The target was a glutaredoxin family protein.

Target sequence: MGHIIFYTQPNCSLCDDAKLQISFAQEDINIKVTEVNIQQDDVLNELYCLSVPVLIDKDTGETIQEGNIDFVTIINFFESKYE

Starting nanobody, numbered sequentially along the chain: DVQLVESGGGLVQPGGSLRLSCAASGFLDFLLQMGWFRQAPGKEREFIGAIDLFSGRTFYAVSVKGRFTISRDNSKNTLYLQMNSLRPEDTAVYYCAASPSFGEEERNYSYWGQGTLVTVSS

Co-folded model of the target and the binder:
Amino acid sequence: MGHIIFYTQPNCSLCDDAKLQISFAQEDINIKVTEVNIQQDDVLNELYCLSVPVLIDKDTGETIQEGNIDFVTIINFFESKYE
Amino acid sequence: DVQLVESGGGLVQPGGSLRLSCAASGFLDFLLQMGWFRQAPGKEREFIGAIDLFSGRTFYAVSVKGRFTISRDNSKNTLYLQMNSLRPEDTAVYYCAASPSFGEEERNYSYWGQGTLVTVSS
């Protein structure tokens, strides 16, 4: 079971698109998502406000994708880990 | 909204041992790494070691390897630094730190405790 940290913020159309793409990936693979609103932590907002949406693999710390998120990239990332 | 509070500092003789604790609170689910730094008077803050919060893998600066051990109690969200064979040059303020990423430099860590003083003196 994969685990994604999803850094997001309100009023962000790319983030809304990312949420949809993550849901598409979840139809094909078993992944847990921890959604983090960066505006509720000054440190996270400073780190990610110019980068959101950002997907991080919680297990390895690797960036899966940022900005323009697509579900195929998410699926391929986790499928490569099981080889 | 991550808060770190160190404890366990004090005065100890050369060759002695001391265990520092760092209690973490708040929303912690996004943190990837926690570690320890120290700062002696008049010197730069020095990386001591860190733990990967998923794998449990630890790594240490050369200056303390073999003498210091980092461990974690996940049920209490507490990080420990066991310090053995202490020397006068280990005298410093010791800081607990946490990060949503990996790294050995001060700038890689986003959350810091207040520090706890360790004095090694006869």

All structures and all changes in binding described here were computed predictions, and none was checked by experiment.

## Candidate 1: F30L

The mutation F30L, in the binder's CDR1, reduced predicted binding relative to the starting design, which remained the parent (the best design so far). F30 had rested against I5, Y7 and L44 of the target, a hydrophobic patch where strand and helix residues met. The leucine candidate could not be placed reliably on the target, so its contacts were unknown. Leucine kept the nonpolar character but probably covered the patch less well than a flat ring.

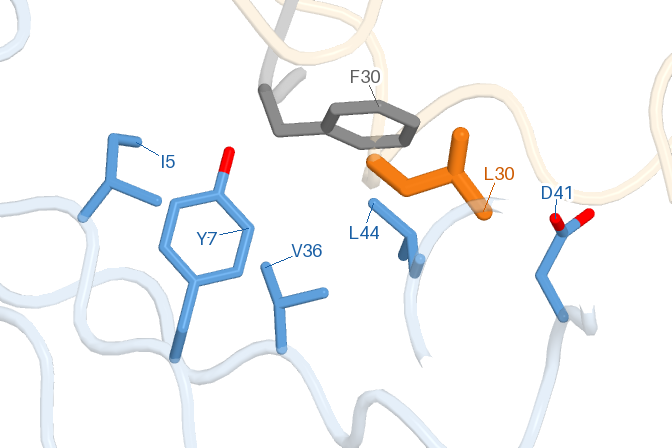
F30L is shown with target residues I5, Y7, V36, D41 and L44, with the old side chain in gray, the new one in orange and the target's residues in blue. Each close-up shows one of several predicted models, with close polar atoms joined by dashes; a bond that most other predictions lack is treated as absent in the text.

## Candidate 2: D29W

Predicted affinity fell with D29W, also in CDR1, and the mutation was dropped. In the parent, D29 formed a backbone hydrogen bond with the target's K58. Such a bond need not depend on the side chain, so the bulky indole may instead have disturbed the loop that presented it. The candidate gave no dependable binding geometry against which to check that idea.

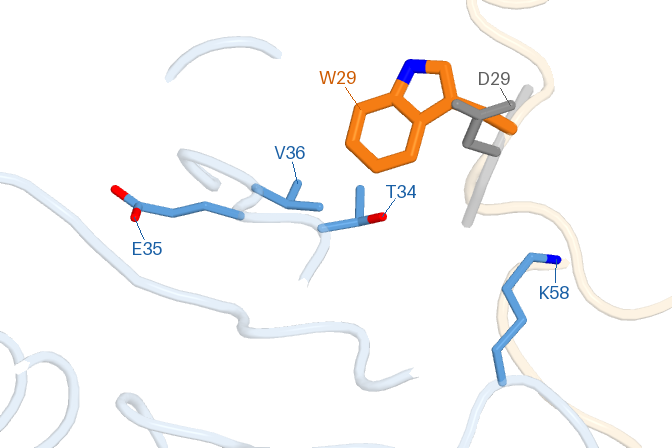
D29W is shown beside target residues T34, E35, V36 and K58.

## Candidate 3: F30V

With F30V, the modelled interaction became weaker, and the parent kept its phenylalanine. The arrangement of the new complex was uncertain. Valine is short and branches close to the backbone, so it plausibly lacked the reach that had let the ring span the target's I5, Y7 and L44.

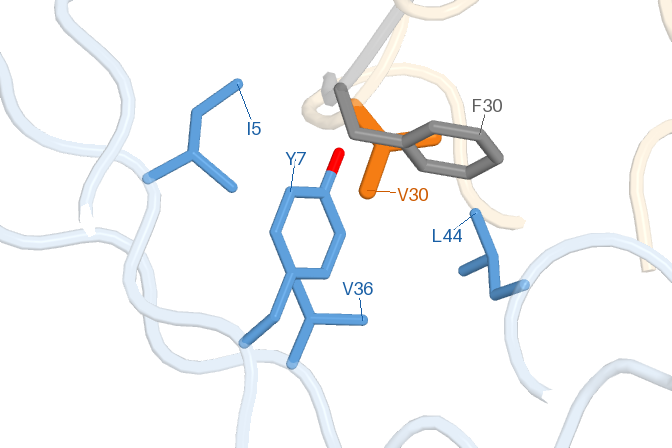
F30V appears with I5, Y7, V36 and L44 of the target.

## Candidate 4: F30G

F30G was expected to hurt binding and was not retained. Glycine removed the whole side chain that had met the target's I5, Y7 and L44, and no trustworthy model of the complex emerged. Lost hydrophobic burial was the simplest explanation, although a more flexible CDR1 could also have been harder to hold in a binding shape.

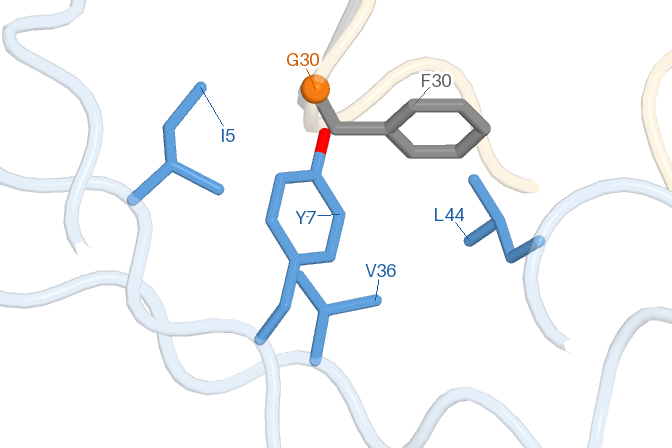
The F30G candidate is laid onto the parent's pose, with target residues I5, Y7, V36 and L44.

## Candidate 5: F54W

Predicted binding was essentially unchanged by F54W, in CDR2, so the parent stayed as it was. F54 had lain against the target's K58 and D59. Tryptophan lay against H3 and D59 instead and added a hydrogen bond to D59. The site evidently had room for a larger aromatic group, but the new contacts seemed only to compensate for the one given up at K58.

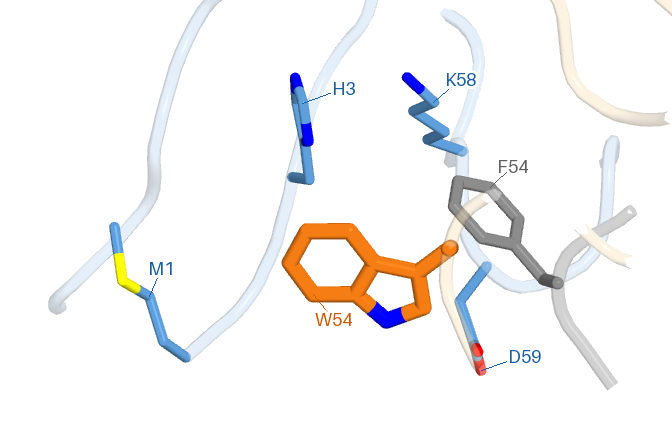
F54W is drawn among target residues M1, H3, K58 and D59.

## Candidate 6: L32Q

L32Q, in CDR1, decreased predicted affinity and was set aside. The leucine had made only glancing contact with I5, I56, K58 and G61 of the target, and the glutamine candidate had no well-defined placement. A polar amide may have been poorly suited to these partly nonpolar surroundings, since shedding its water is costly unless new hydrogen bonds repay the loss.

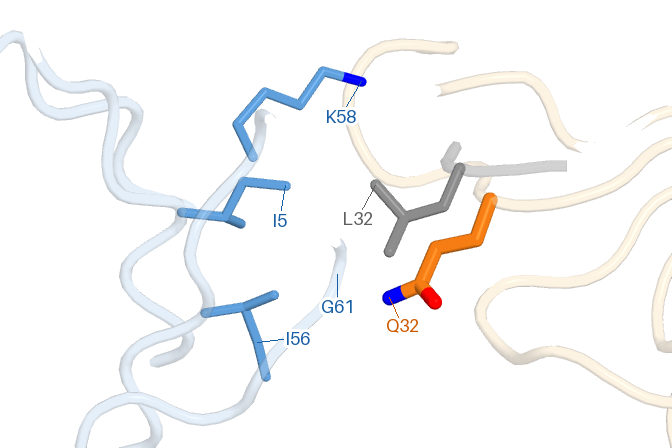
L32Q is shown with the target's I5, I56, K58 and G61.

## Candidate 7: Y111G

The modelled interaction weakened with Y111G, in CDR3, and the tyrosine was kept. Y111 had hydrogen-bonded to the target's D41 while resting against both D41 and V43. Glycine could supply neither the polar group nor the ring surface. Their removal probably explained the result, though the way this candidate sat on the target was unresolved.

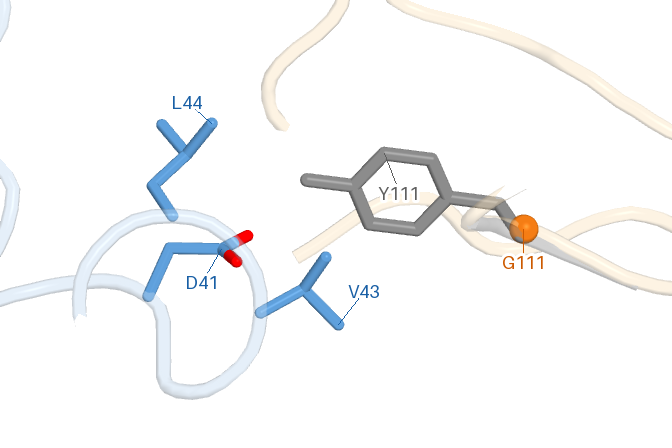
The Y111G candidate is overlaid on the parent's pose, beside target residues D41, V43 and L44.

## Candidate 8: F27L

Predicted binding was reduced by F27L, in CDR1, and the parent was retained. The F27 ring had leaned on V36, a strand residue of the target. Leucine is normally a reasonable partner for valine, which suggested that size or shape mattered here as well as hydrophobicity. The new complex was too uncertain to show what had been lost.

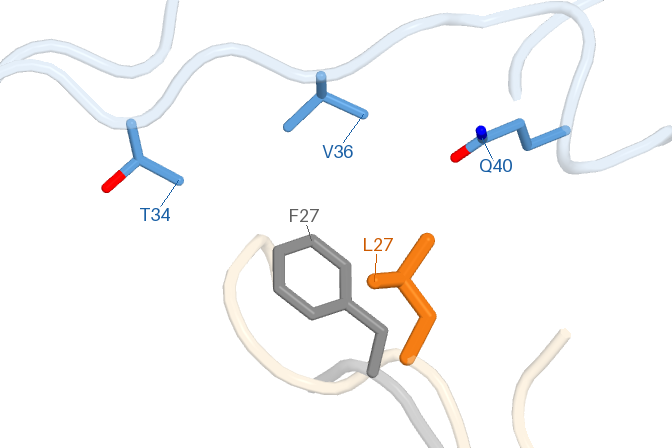
F27L appears next to target residues T34, V36 and Q40.

## Candidate 9: Y111I

Y111I lowered predicted affinity and was not carried forward. Isoleucine offered a nonpolar surface that might have suited the target's V43, but its side chain could not reproduce the tyrosine's hydrogen bond to D41. No reliable structure was obtained. Taken with the glycine result, the outcome suggested that hydrophobic bulk alone was insufficient at this position.

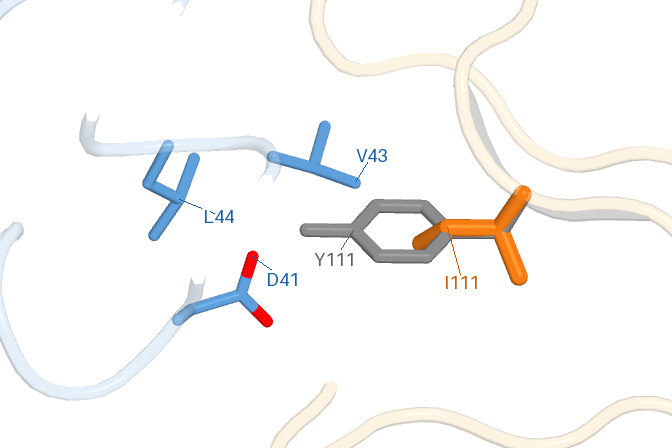
The Y111I candidate is superimposed on the parent's pose, with D41, V43 and L44 of the target.

## Candidate 10: F102K

Predicted affinity rose sharply with F102K, in CDR3, and this candidate became the parent. F102 had sat against T60 and G61 in a target loop. Lysine kept the T60 contact and formed a hydrogen bond to the backbone of D59, while elsewhere the binder's F30 gained contact with the target's V36. A flexible, positively charged side chain probably suited this polar loop, with its acidic D59, better than a phenyl ring did, although no salt bridge was seen.

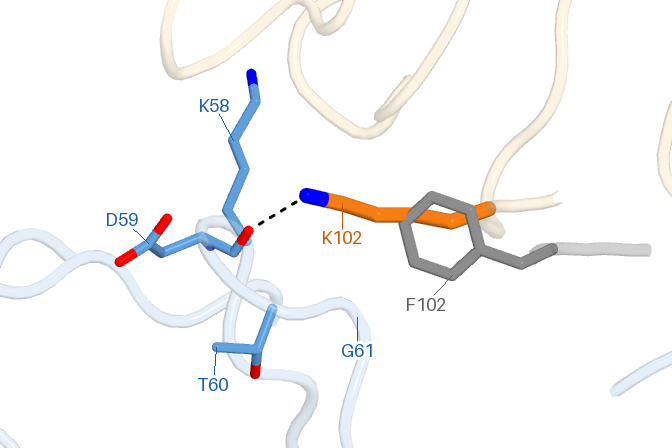
F102K is shown against target residues K58, D59, T60 and G61.

## Candidate 11: S55N

S55N, in CDR2, improved predicted binding and joined F102K in the parent. Serine had made no consistent contact with the target, whereas the longer asparagine just reached D59. Its amide may have complemented the polar surface there, but so faint a contact did not fully account for the gain.

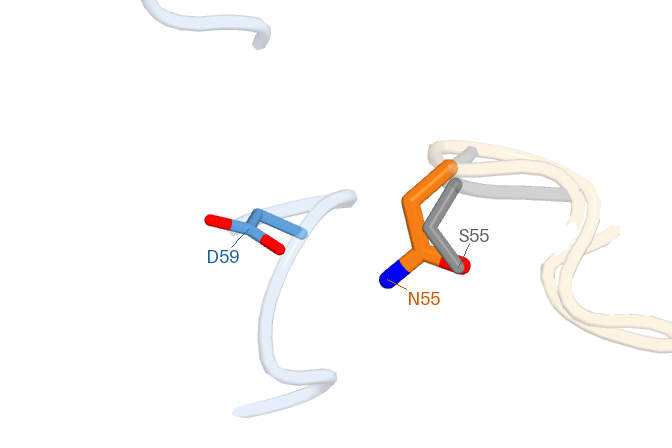
S55N is drawn with the target's D59.

## Candidate 12: L32F

The modelled interaction became much weaker with L32F, and the mutation was discarded. In the current parent, L32 rested against the target's K58. Phenylalanine engaged I5, I56 and G61 as well, but the binder's F27 lost contact with the target's T34, and its F54 lost contact with H3. The larger ring may have acted as a wedge, filling its own site while displacing other parts of the interface. Together with L32Q, this pointed to a preference for a nonpolar residue of moderate size.

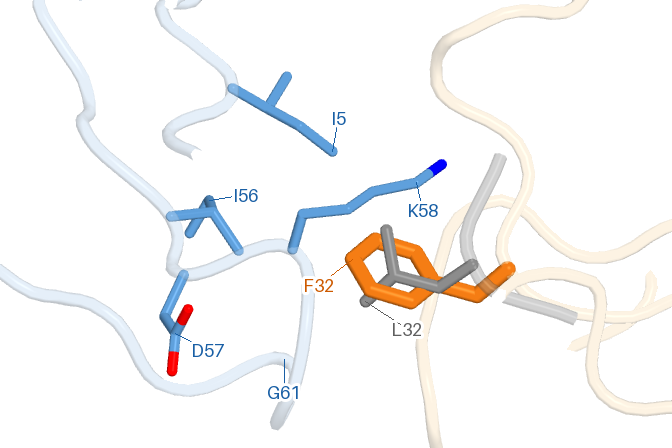
L32F appears among target residues I5, I56, D57, K58 and G61.

## Candidate 13: P100V

Predicted affinity increased with P100V, in CDR3, and the mutation was added to the parent. Proline had grazed the target's Y7 and L47, and valine extended that light contact to the helix residues L44 and Y48. The binder's K102 also gained contact with the target's G61, while F27 lost its contact with V36. Valine may have fitted this hydrophobic surface better, or removing proline's backbone constraint may have let CDR3 settle. The contacts did not distinguish these explanations.

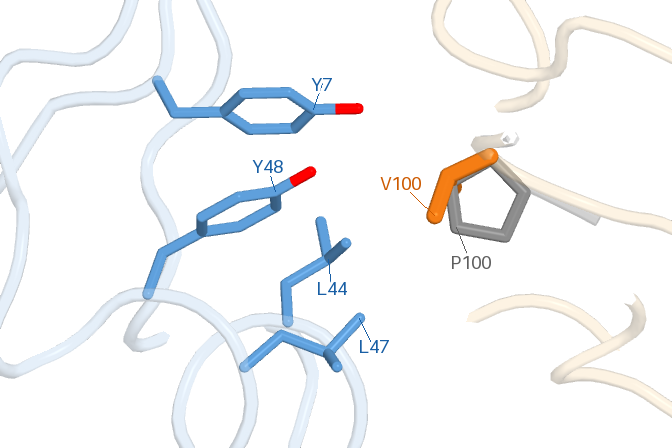
P100V is shown with Y7, L44, L47 and Y48 of the target.

## Candidate 14: F54N

F54N greatly reduced predicted binding, so phenylalanine stayed. Its ring had spread across the target's H3, K58 and D59. Asparagine engaged only K58, although it hydrogen-bonded to both the backbone and the side chain of that residue. The backbone hydrogen bond from the binder's D29 to K58 disappeared, as did the contact between K102 and the target's G61. Since tryptophan had been tolerated, a broad aromatic surface appeared to matter more here than added hydrogen bonds.

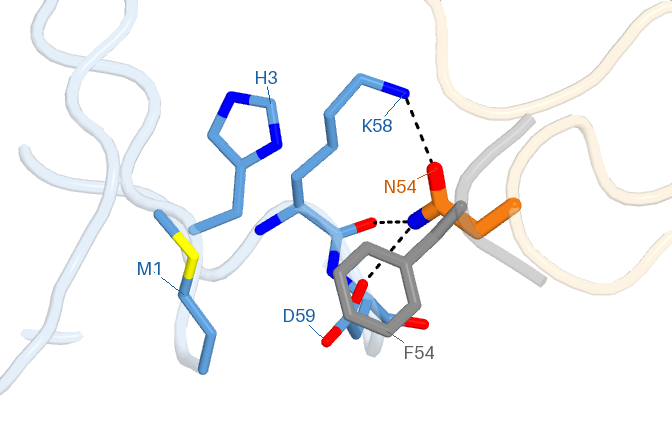
F54N is drawn beside target residues M1, H3, K58 and D59.

## Candidate 15: K102Y

With K102Y, predicted affinity fell steeply, and the parent kept its lysine. Tyrosine preserved the hydrogen bond to the target's D59 backbone and the contacts with T60 and G61. It also lay against D59 and bonded to the K58 backbone. However, the binder's L31 lost its backbone hydrogen bond to K58, and F54 lost contact with the target's H3. These losses, perhaps with the missing positive charge, seemed to outweigh the local gains. Both aromatic residues examined here had fared much worse than lysine.

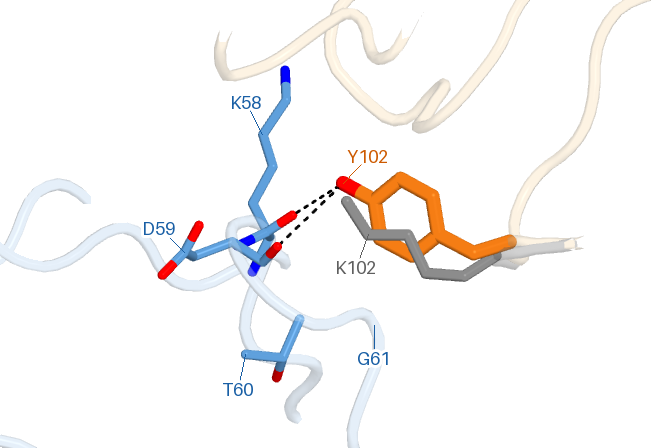
K102Y appears with the target's K58, D59, T60 and G61.

## Candidate 16: F30Y

F30Y left predicted binding about the same and was not adopted. Tyrosine retained the ring's contacts with the target's Y7, V36 and L44, reached I5, and formed a hydrogen bond to D41. That bond may only have repaid the cost of taking the hydroxyl out of water. Set against the leucine, valine and glycine results, this implied that the aromatic ring was the important feature.

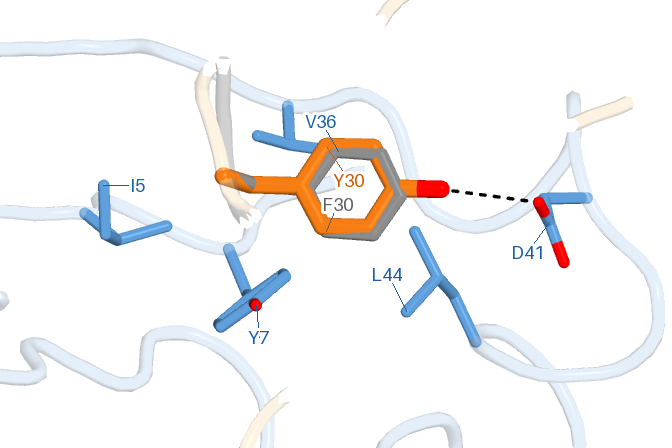
F30Y is shown among target residues I5, Y7, V36, D41 and L44.

## Candidate 17: Y111M

Y111M was expected to hurt binding severely, and the parent was left unaltered. Methionine still met the target's V43, but both the hydrogen bond and the close contact with D41 were gone. Like glycine and isoleucine, it lacked a ring and a hydroxyl. Engagement of D41 therefore seemed important, although these candidates did not separate the contributions of the two groups.

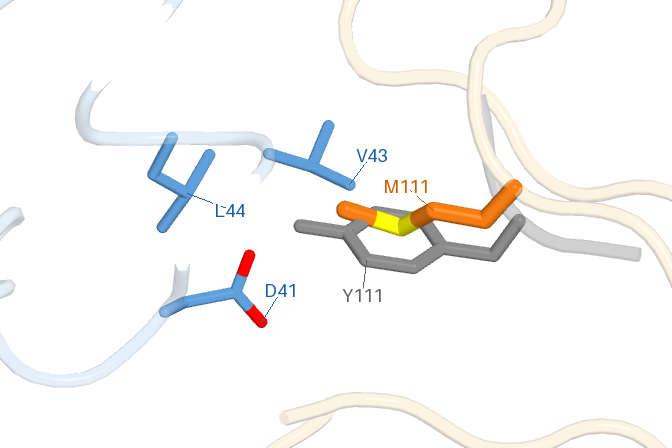
Y111M is drawn with target residues D41, V43 and L44.

## The final design and the target's preferences

The best design overall was candidate 13, which carried S55N+P100V+F102K. Its predicted binding was greatly improved over the starting nanobody, and its interface was modelled with confidence.

Final sequence: DVQLVESGGGLVQPGGSLRLSCAASGFLDFLLQMGWFRQAPGKEREFIGAIDLFNGRTFYAVSVKGRFTISRDNSKNTLYLQMNSLRPEDTAVYYCAASVSKGEEERNYSYWGQGTLVTVSS

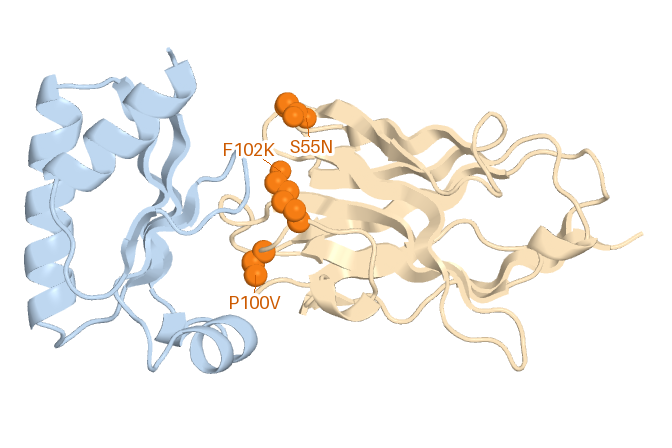
The whole final complex is shown with the target in pale blue, the binder in pale orange and the side chains that differ from the start as orange spheres.

The predictions favored an interface built on aromatic binder residues. Position 30 needed phenylalanine or tyrosine against the target's Y7, V36 and L44, and position 54 accepted phenylalanine or tryptophan near H3 and D59. Tyrosine was preferred at 111, facing the target's D41 and V43, and phenylalanine outperformed leucine at 27, beside the strand bearing T34 and V36.

Along the target loop from K58 to G61, the favored binder had lysine at 102, asparagine at 55 and leucine at 32, with D29 and L31 making backbone hydrogen bonds to K58. Valine was preferred to proline at 100, near the target's helix.

The predictions argued against non-aromatic replacements at 27, 30, 54 and 111, tryptophan at 29, a polar or larger residue at 32, and phenylalanine or tyrosine at 102. They also disfavored gaining hydrogen bonds at one position at the expense of the backbone bonds between CDR1 and the target's K58.